# Shaping a minibinder against an ArsR family regulator

The target is a bacterial ArsR family transcriptional regulator: MDQVEVFKALSNKTRLMILQWLKEPELHFPPQDRDMKEVGVCVGQIHCKAQLTQSTISEYLSILQRSGLIESTRIGQWTYYKRNEAACLEFKQLIETSI

The starting design is an 82-residue minibinder: MMSLEELLREVERLAKDPKNNREVIKLFVEYYKEHEGNEKIRLYYENLMQYYASYIARGEEGRALKIGVESLLRYLKRLAAQ

The two are predicted to dock like this:
């Protein structure tokens, strides 16, 4: 885990909110054809919920992905993002033990 | 009052046949009415109902029921495993 990249990725309110939504996506996004926990949430739904420009949301998702906190899966023309639970657990443990 | 485990069993049984999809949703609505104080159940319920309303307005209720029942079944399994 690149700890500095993780802190940088979470230093924005909207990026933090996206990560929180992806923790329990069934509470925040409408049903979709594919399992939200298995493949993630369609990027269009994340964009709709955030109410920011598509370019801004794409940048934010890229930042979160480069930090390792989320993963993407492409199926056909659709891109899905899900939370990397192992990475998030590692970060939680860092906070609890070192900070 | 129906427990989460009883709800899951009934949803699993009914969801084997798509003809029961309306009954599955109706059963969850009754469960929600008995559990309105549970924030996660309320948030999930509201999200699911908003989804159905948008598809009913478009004349796509059958597809919405199928996807919604599959989503509900997965959510209940996850919730019961906690």

The site runs from target Glu24 to Lys37, taking in helical Glu26 and Leu27 and a loop bearing Pro30, Pro31, Asp33 and Asp35. The binder faces it with helices 3 and 4. All structures and binding outcomes here are computed, not measured.

Each trial swaps residues in the binder and is compared with the template, the best design so far.

## Trial 1

Tyr44, on helix 3, rests against target Glu26. Would arginine in place of Tyr44 be expected to raise or lower binding?

Result: Lower it, most likely. The variant has no reliable bound structure, but a complementary charge apparently cannot replace the ring's packing.

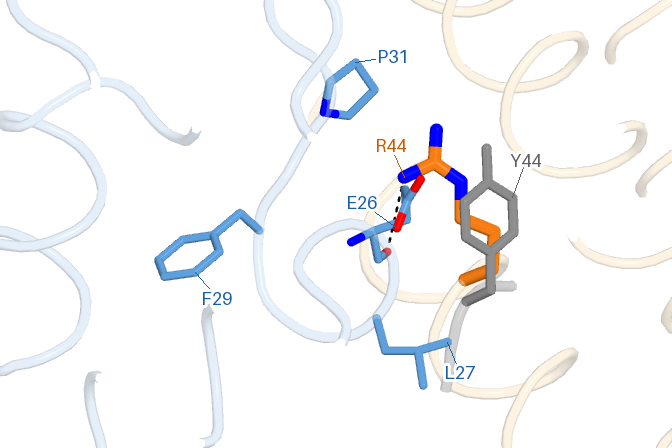
Arginine (orange) in place of Tyr44 (gray), with target Glu26, Leu27, Phe29 and Pro31 in blue. Each close-up shows one of several predicted models, with close polar atoms joined by dashes; only those that persist from model to model count as bonds in the text.

## Trial 2

On helix 4, Ile67 touches target Pro31 and Gln32, and Tyr75 touches target Glu26 and Leu27; Lys77 and loop residue Glu36 lack steady partners. Does it help or harm to put arginine in place of Glu36, phenylalanine in place of both Ile67 and Tyr75, and glutamate in place of Lys77?

Result: It harms predicted binding greatly. The binder's placement becomes uncertain, and no single swap can be blamed.

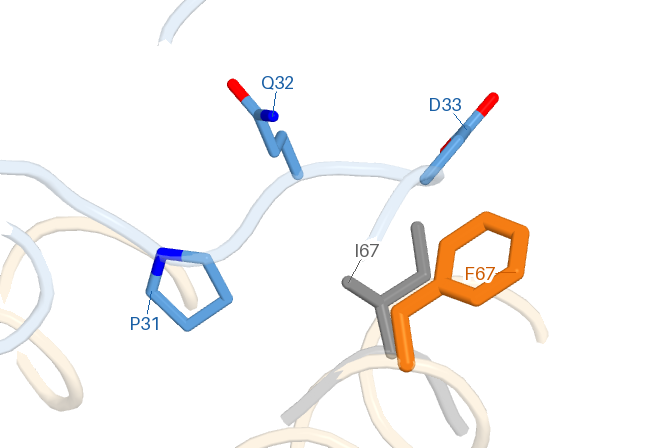
Phenylalanine in place of Ile67, with target Pro31, Gln32 and Asp33.

## Trial 3

Tyr51, on helix 3, lies against target Pro30 and Pro31. Where does the variant with valine in place of Tyr51 land?

Result: Far below the template in predicted binding. No dependable complex emerges. Valine branches close to the backbone, which may suit this helical position poorly.

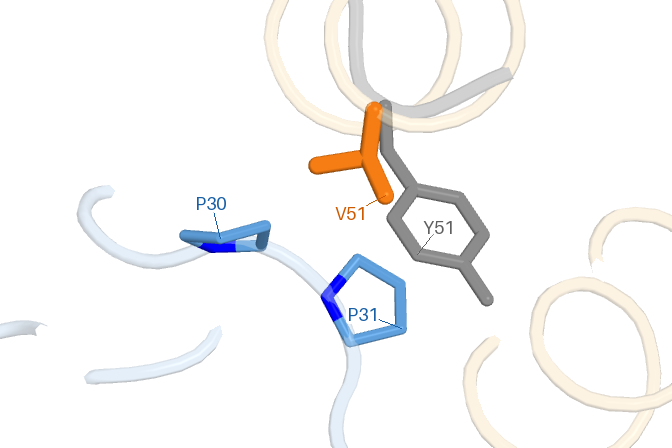
Valine in place of Tyr51, overlaid on the template's pose beside target Pro30 and Pro31.

## Trial 4

Binder Tyr51, Ile67 and Ser71 gather around target Pro31, which Leu48 only grazes. Is affinity gained or lost with threonine in place of Leu48, phenylalanine in place of Tyr51, methionine in place of Ile67 and isoleucine in place of Ser71?

Result: Much predicted affinity is lost. The new contacts are uncertain, though together the swaps may spoil the fit around that proline.

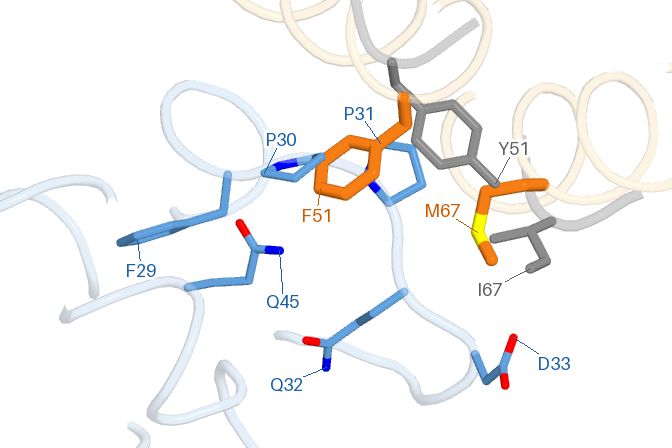
Phenylalanine in place of Tyr51 and methionine in place of Ile67, overlaid on the template's pose near target Phe29 through Asp33.

## Trial 5

Lys26, on helix 2, has no lasting target contact. Does the binder hold on more tightly with arginine in place of Lys26?

Result: Seemingly not; its predicted grip stays similar, and the template stands. Arginine keeps the charge and likewise finds no partner, which may explain the tie. Elsewhere, binder Arg78 comes near the like charge of target Lys37.

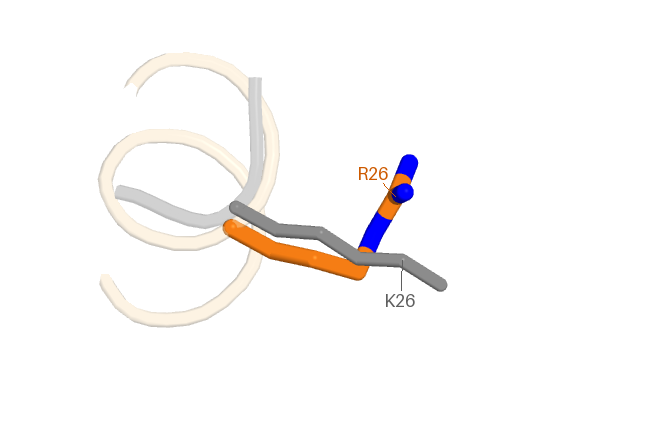
Arginine in place of Lys26, with no target residue close enough to draw.

## Trial 6

Arg78, on helix 4, forms a salt bridge with target Glu26 and leans on target Lys37. Would glutamine in place of Arg78 raise or lower binding?

Result: Lower it sharply, by prediction. No bound arrangement is convincing. Shorter and neutral, glutamine cannot make the salt bridge, a likely cause.

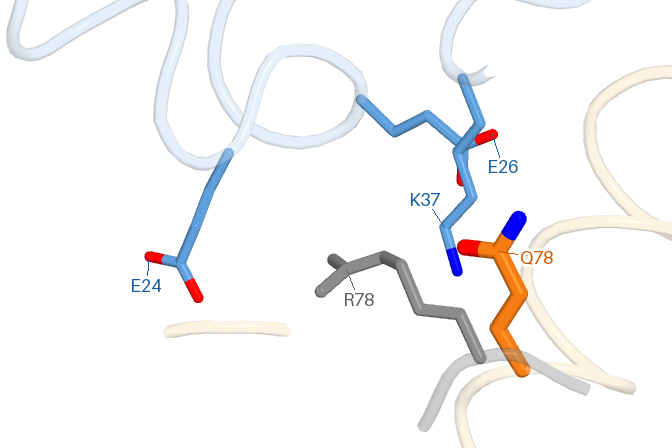
Glutamine in place of Arg78, with target Glu24, Glu26 and Lys37.

## Trial 7

The ring of Tyr75 covers target Glu26 and Leu27. Does asparagine in place of Tyr75 help or harm?

Result: It harms modelled binding severely. The complex is unresolved, but a small polar amide probably makes a poor cover for the target's leucine.

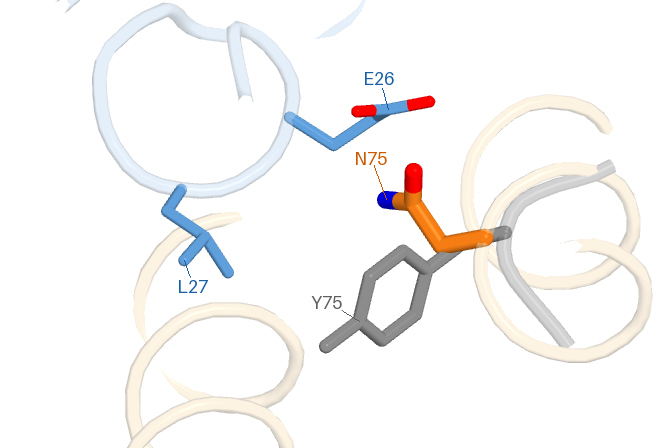
Asparagine in place of Tyr75, overlaid on the template's pose beside target Glu26 and Leu27.

## Trial 8

At that same contact with target Glu26 and Leu27, where does phenylalanine in place of Tyr75 land?

Result: Above the template in predicted binding, so the swap is kept. Phenylalanine touches both residues too, suggesting that the ring does the work and the hydroxyl is dispensable.

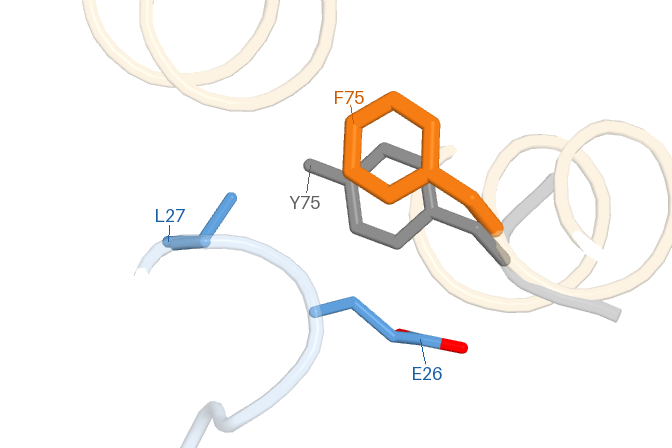
Phenylalanine in place of Tyr75, with target Glu26 and Leu27.

## Trial 9

Gly37 sits in a binder loop without steady target contact. Does glutamate in place of Gly37 gain or lose affinity?

Result: It gains predicted affinity and joins the template. Glu37 finds no partner either. Target Asp33 loses its salt bridge with binder Arg63 and now has the like-charged binder Glu70 nearby. These contacts do not explain the gain.

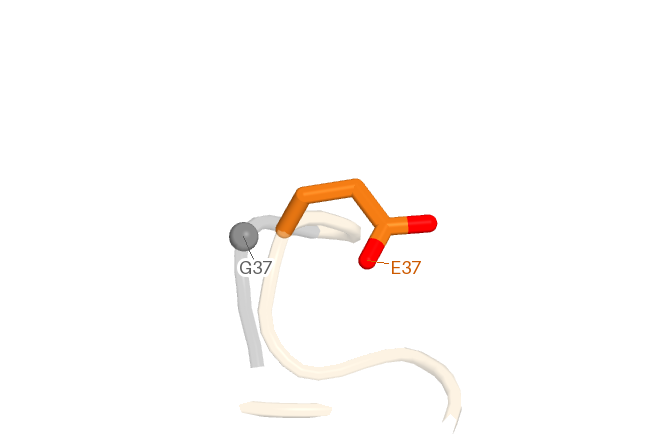
Glutamate in place of Gly37, with no target residue close enough to draw.

## Trial 10

Leu43 touches target Leu27, Leu48 brushes target Pro31, Arg74 meets target Asp35, and Phe75 covers target Glu26 and Leu27. Is the hold tighter with lysine in place of Leu43, phenylalanine in place of Leu48, glycine in place of Arg74 and leucine in place of Phe75?

Result: Seemingly not; the predicted grip loosens greatly. No trustworthy pose remains, perhaps because several contacts are disturbed at once.

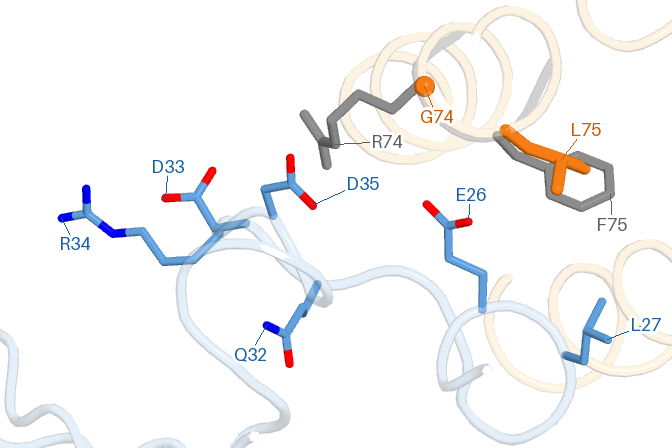
Glycine in place of Arg74 and leucine in place of Phe75, overlaid on the template's pose near target Glu26, Leu27 and Asp35.

## Trial 11

Met49, on helix 3, has no steady partner. Tyr51 meets target Pro30 and Pro31, Glu70 on helix 4 lies near target Asp33, and Phe75 covers target Glu26 and Leu27. Would binding rise or fall with lysine in place of both Met49 and Glu70, glycine in place of Tyr51 and tyrosine in place of Phe75?

Result: It is expected to rise, and all four swaps carry forward. Lys70 forms a salt bridge with target Asp33, Tyr75 keeps the ring's contacts, Gly51 only skims the prolines, and Lys49 has no partner. Binder Asn47 shifts its hydrogen bond from the backbone of target Glu26 to that of Phe29. Binder Gln50 reaches target Pro30, and binder Arg74 hydrogen-bonds to the backbone of target Gln32.

Turning repulsion into attraction plausibly helps, and glycine may let the target's loop settle differently, but neither effect is isolated.

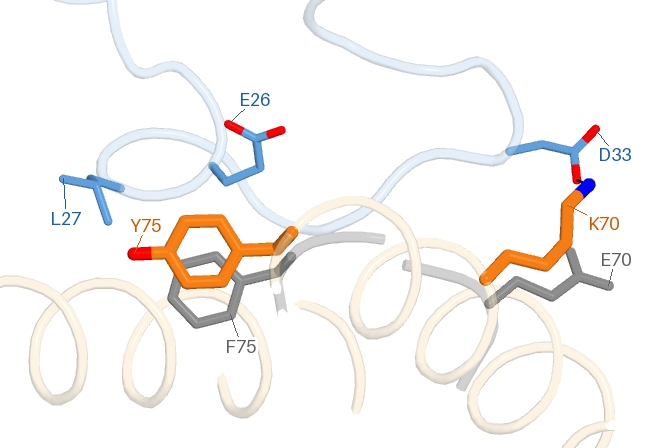
Tyrosine in place of Phe75 and lysine in place of Glu70, with target Glu26, Leu27 and Asp33.

## Trial 12

Tyr44 still rests against target Glu26. On this template, does arginine in place of Tyr44 help or harm?

Result: It harms predicted binding. Arg44 hydrogen-bonds to the backbone of target Glu26, but binder Asn47 loses its bond to target Phe29. Again, the ring seems the better fit.

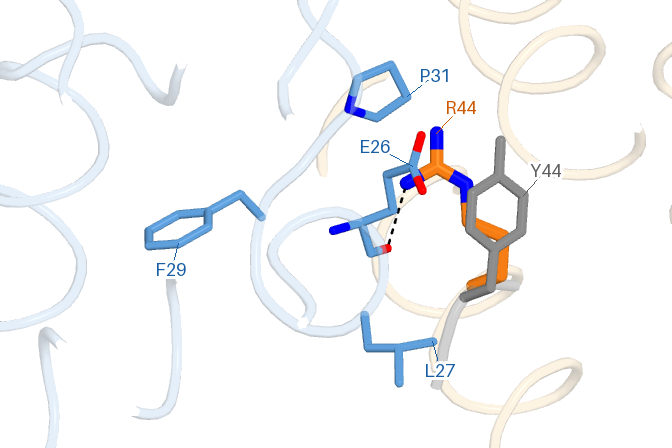
Arginine in place of Tyr44, with target Glu26, Leu27, Phe29 and Pro31.

## Trial 13

Leu43, Tyr44 and Gln50 touch target Leu27, Glu26 and Pro30 respectively, while Ile67 spans target Pro31 to Asp33. Where does the binder land with arginine in place of Leu43, phenylalanine in place of Tyr44, glutamate in place of Gln50 and proline in place of Ile67?

Result: Far below the template in computed binding. Its placement is unclear. Proline may distort helix 4 and arginine may ill suit a nonpolar contact, though neither is tested alone.

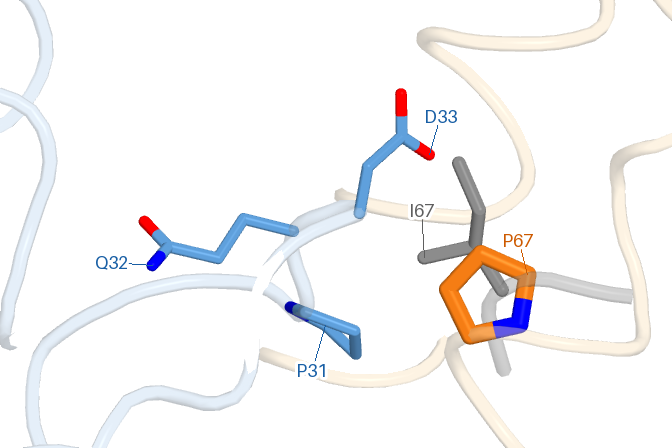
Proline in place of Ile67, with target Pro31, Gln32 and Asp33.

## Trial 14

Ile67 lines the target's loop, while Lys70, Arg74 and Arg78 between them pair with target Asp33, Asp35 and Glu26. Is affinity gained or lost with histidine in place of both Ile67 and Lys70, tyrosine in place of Arg74 and glutamine in place of Arg78?

Result: Predicted affinity drops steeply. No reliable complex appears. Removing three positive charges opposite an acidic surface is a likely reason.

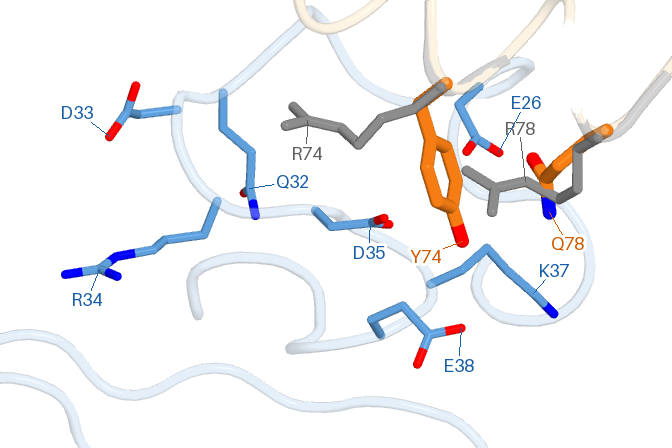
Tyrosine in place of Arg74 and glutamine in place of Arg78, overlaid on the template's pose near target Glu26, Asp33, Asp35 and Lys37.

## Trial 15

Leu43, on helix 3, presses against target Leu27. Does valine in place of Leu43 give a tighter hold?

Result: Seemingly not; the modelled grip is far looser. Val43 still touches target Leu27, but binder Tyr75 no longer does. Binder Asn47 leaves target His28 and Phe29 for the backbone of Glu26. The shorter side chain may shift how the binder seats.

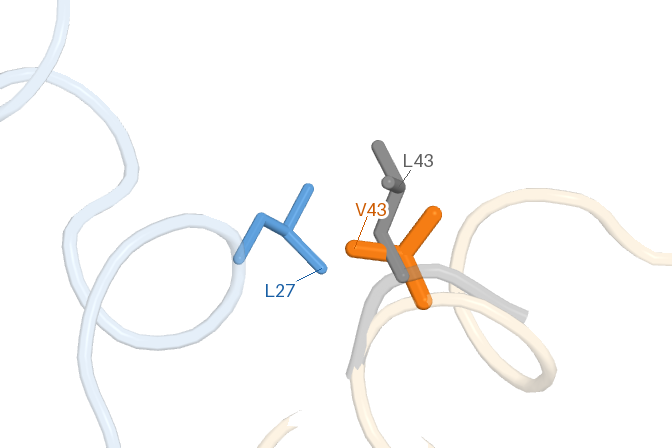
Valine in place of Leu43, with target Leu27.

## Trial 16

Arg78 now bridges to target Glu26 and Asp35 and leans on target Lys37. Would tyrosine in place of Arg78 be expected to raise or lower binding?

Result: Lower it, most likely. Tyr78 touches target Glu24 and Lys37, and binder Lys40 and Tyr75 gain contacts with that glutamate. However, binder Arg74 loses its hydrogen bonds to the backbone of target Gln32 and Asp33. The added contacts apparently cannot repay those bonds and two salt bridges.

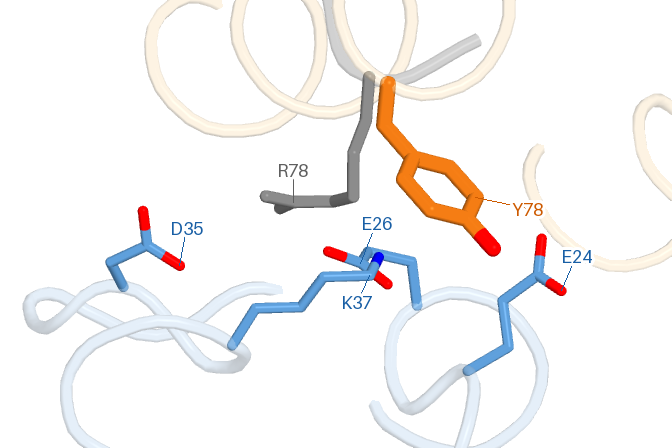
Tyrosine in place of Arg78, with target Glu24, Glu26, Asp35 and Lys37.

## Trial 17

Leu8 (helix 1), Asn38 (a loop), Ala57 (helix 3) and Arg63 (helix 4) all lack steady target contacts. Does it help or harm to put isoleucine in place of Leu8, lysine in place of Asn38, and glutamate in place of both Ala57 and Arg63?

Result: It harms predicted binding greatly. None of the new residues engages the target, though binder Asn47 loses its bond to target Phe29. The contacts explain little; added negative charge might repel the acidic site.

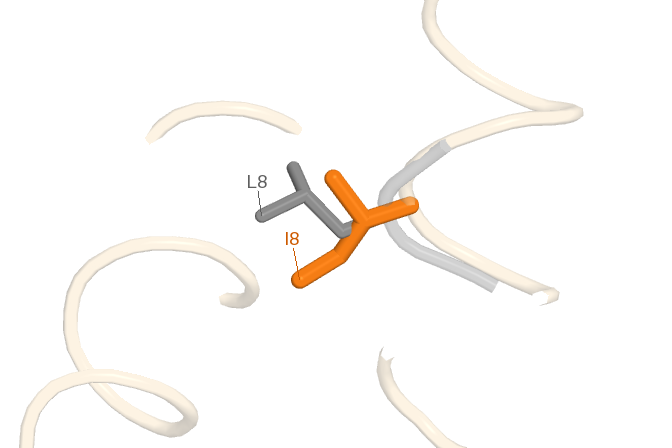
Isoleucine in place of Leu8, with no target residue close enough to draw.

## What does this target want from a binder?

The best design comes from trial 11 and far exceeds the start in predicted binding. It carries glutamate in place of Gly37, glycine in place of Tyr51, and lysine in place of both Met49 and Glu70.

Its sequence is: MMSLEELLREVERLAKDPKNNREVIKLFVEYYKEHEENEKIRLYYENLKQGYASYIARGEEGRALKIGVKSLLRYLKRLAAQ

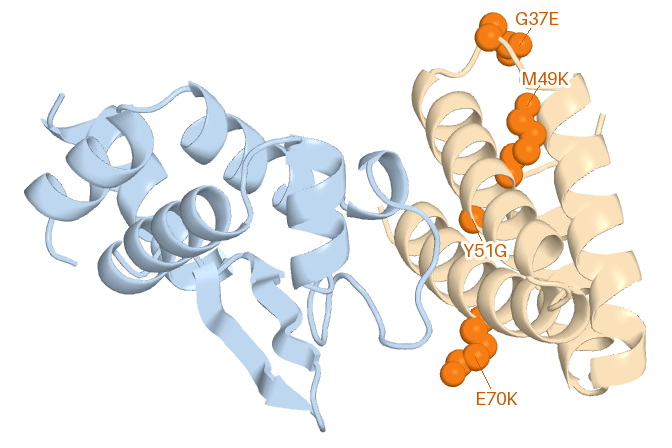
The final complex, with the target pale blue, the binder pale orange and side chains that differ from the start as orange spheres.

The predictions favor positive side chains facing the target's acids: binder Lys40 at Glu24, Lys70 at Asp33, Arg74 at Asp35, and Arg78 at Glu26 and Asp35. Around target Glu26 and Leu27, they favor leucine at binder position 43 and aromatic rings at 44 and 75. In the best model, binder Asn47 hydrogen-bonds to the target's backbone, while Gln50, Ile67 and Ser71 cradle the target's prolines. Binder Glu37 is favored for unclear reasons, and Gly51 is supported only alongside its companion swaps.

The predictions disfavor valine at binder position 43 or 51, arginine at 44, asparagine at 75, and stripping positive charge from the binding face of helix 4.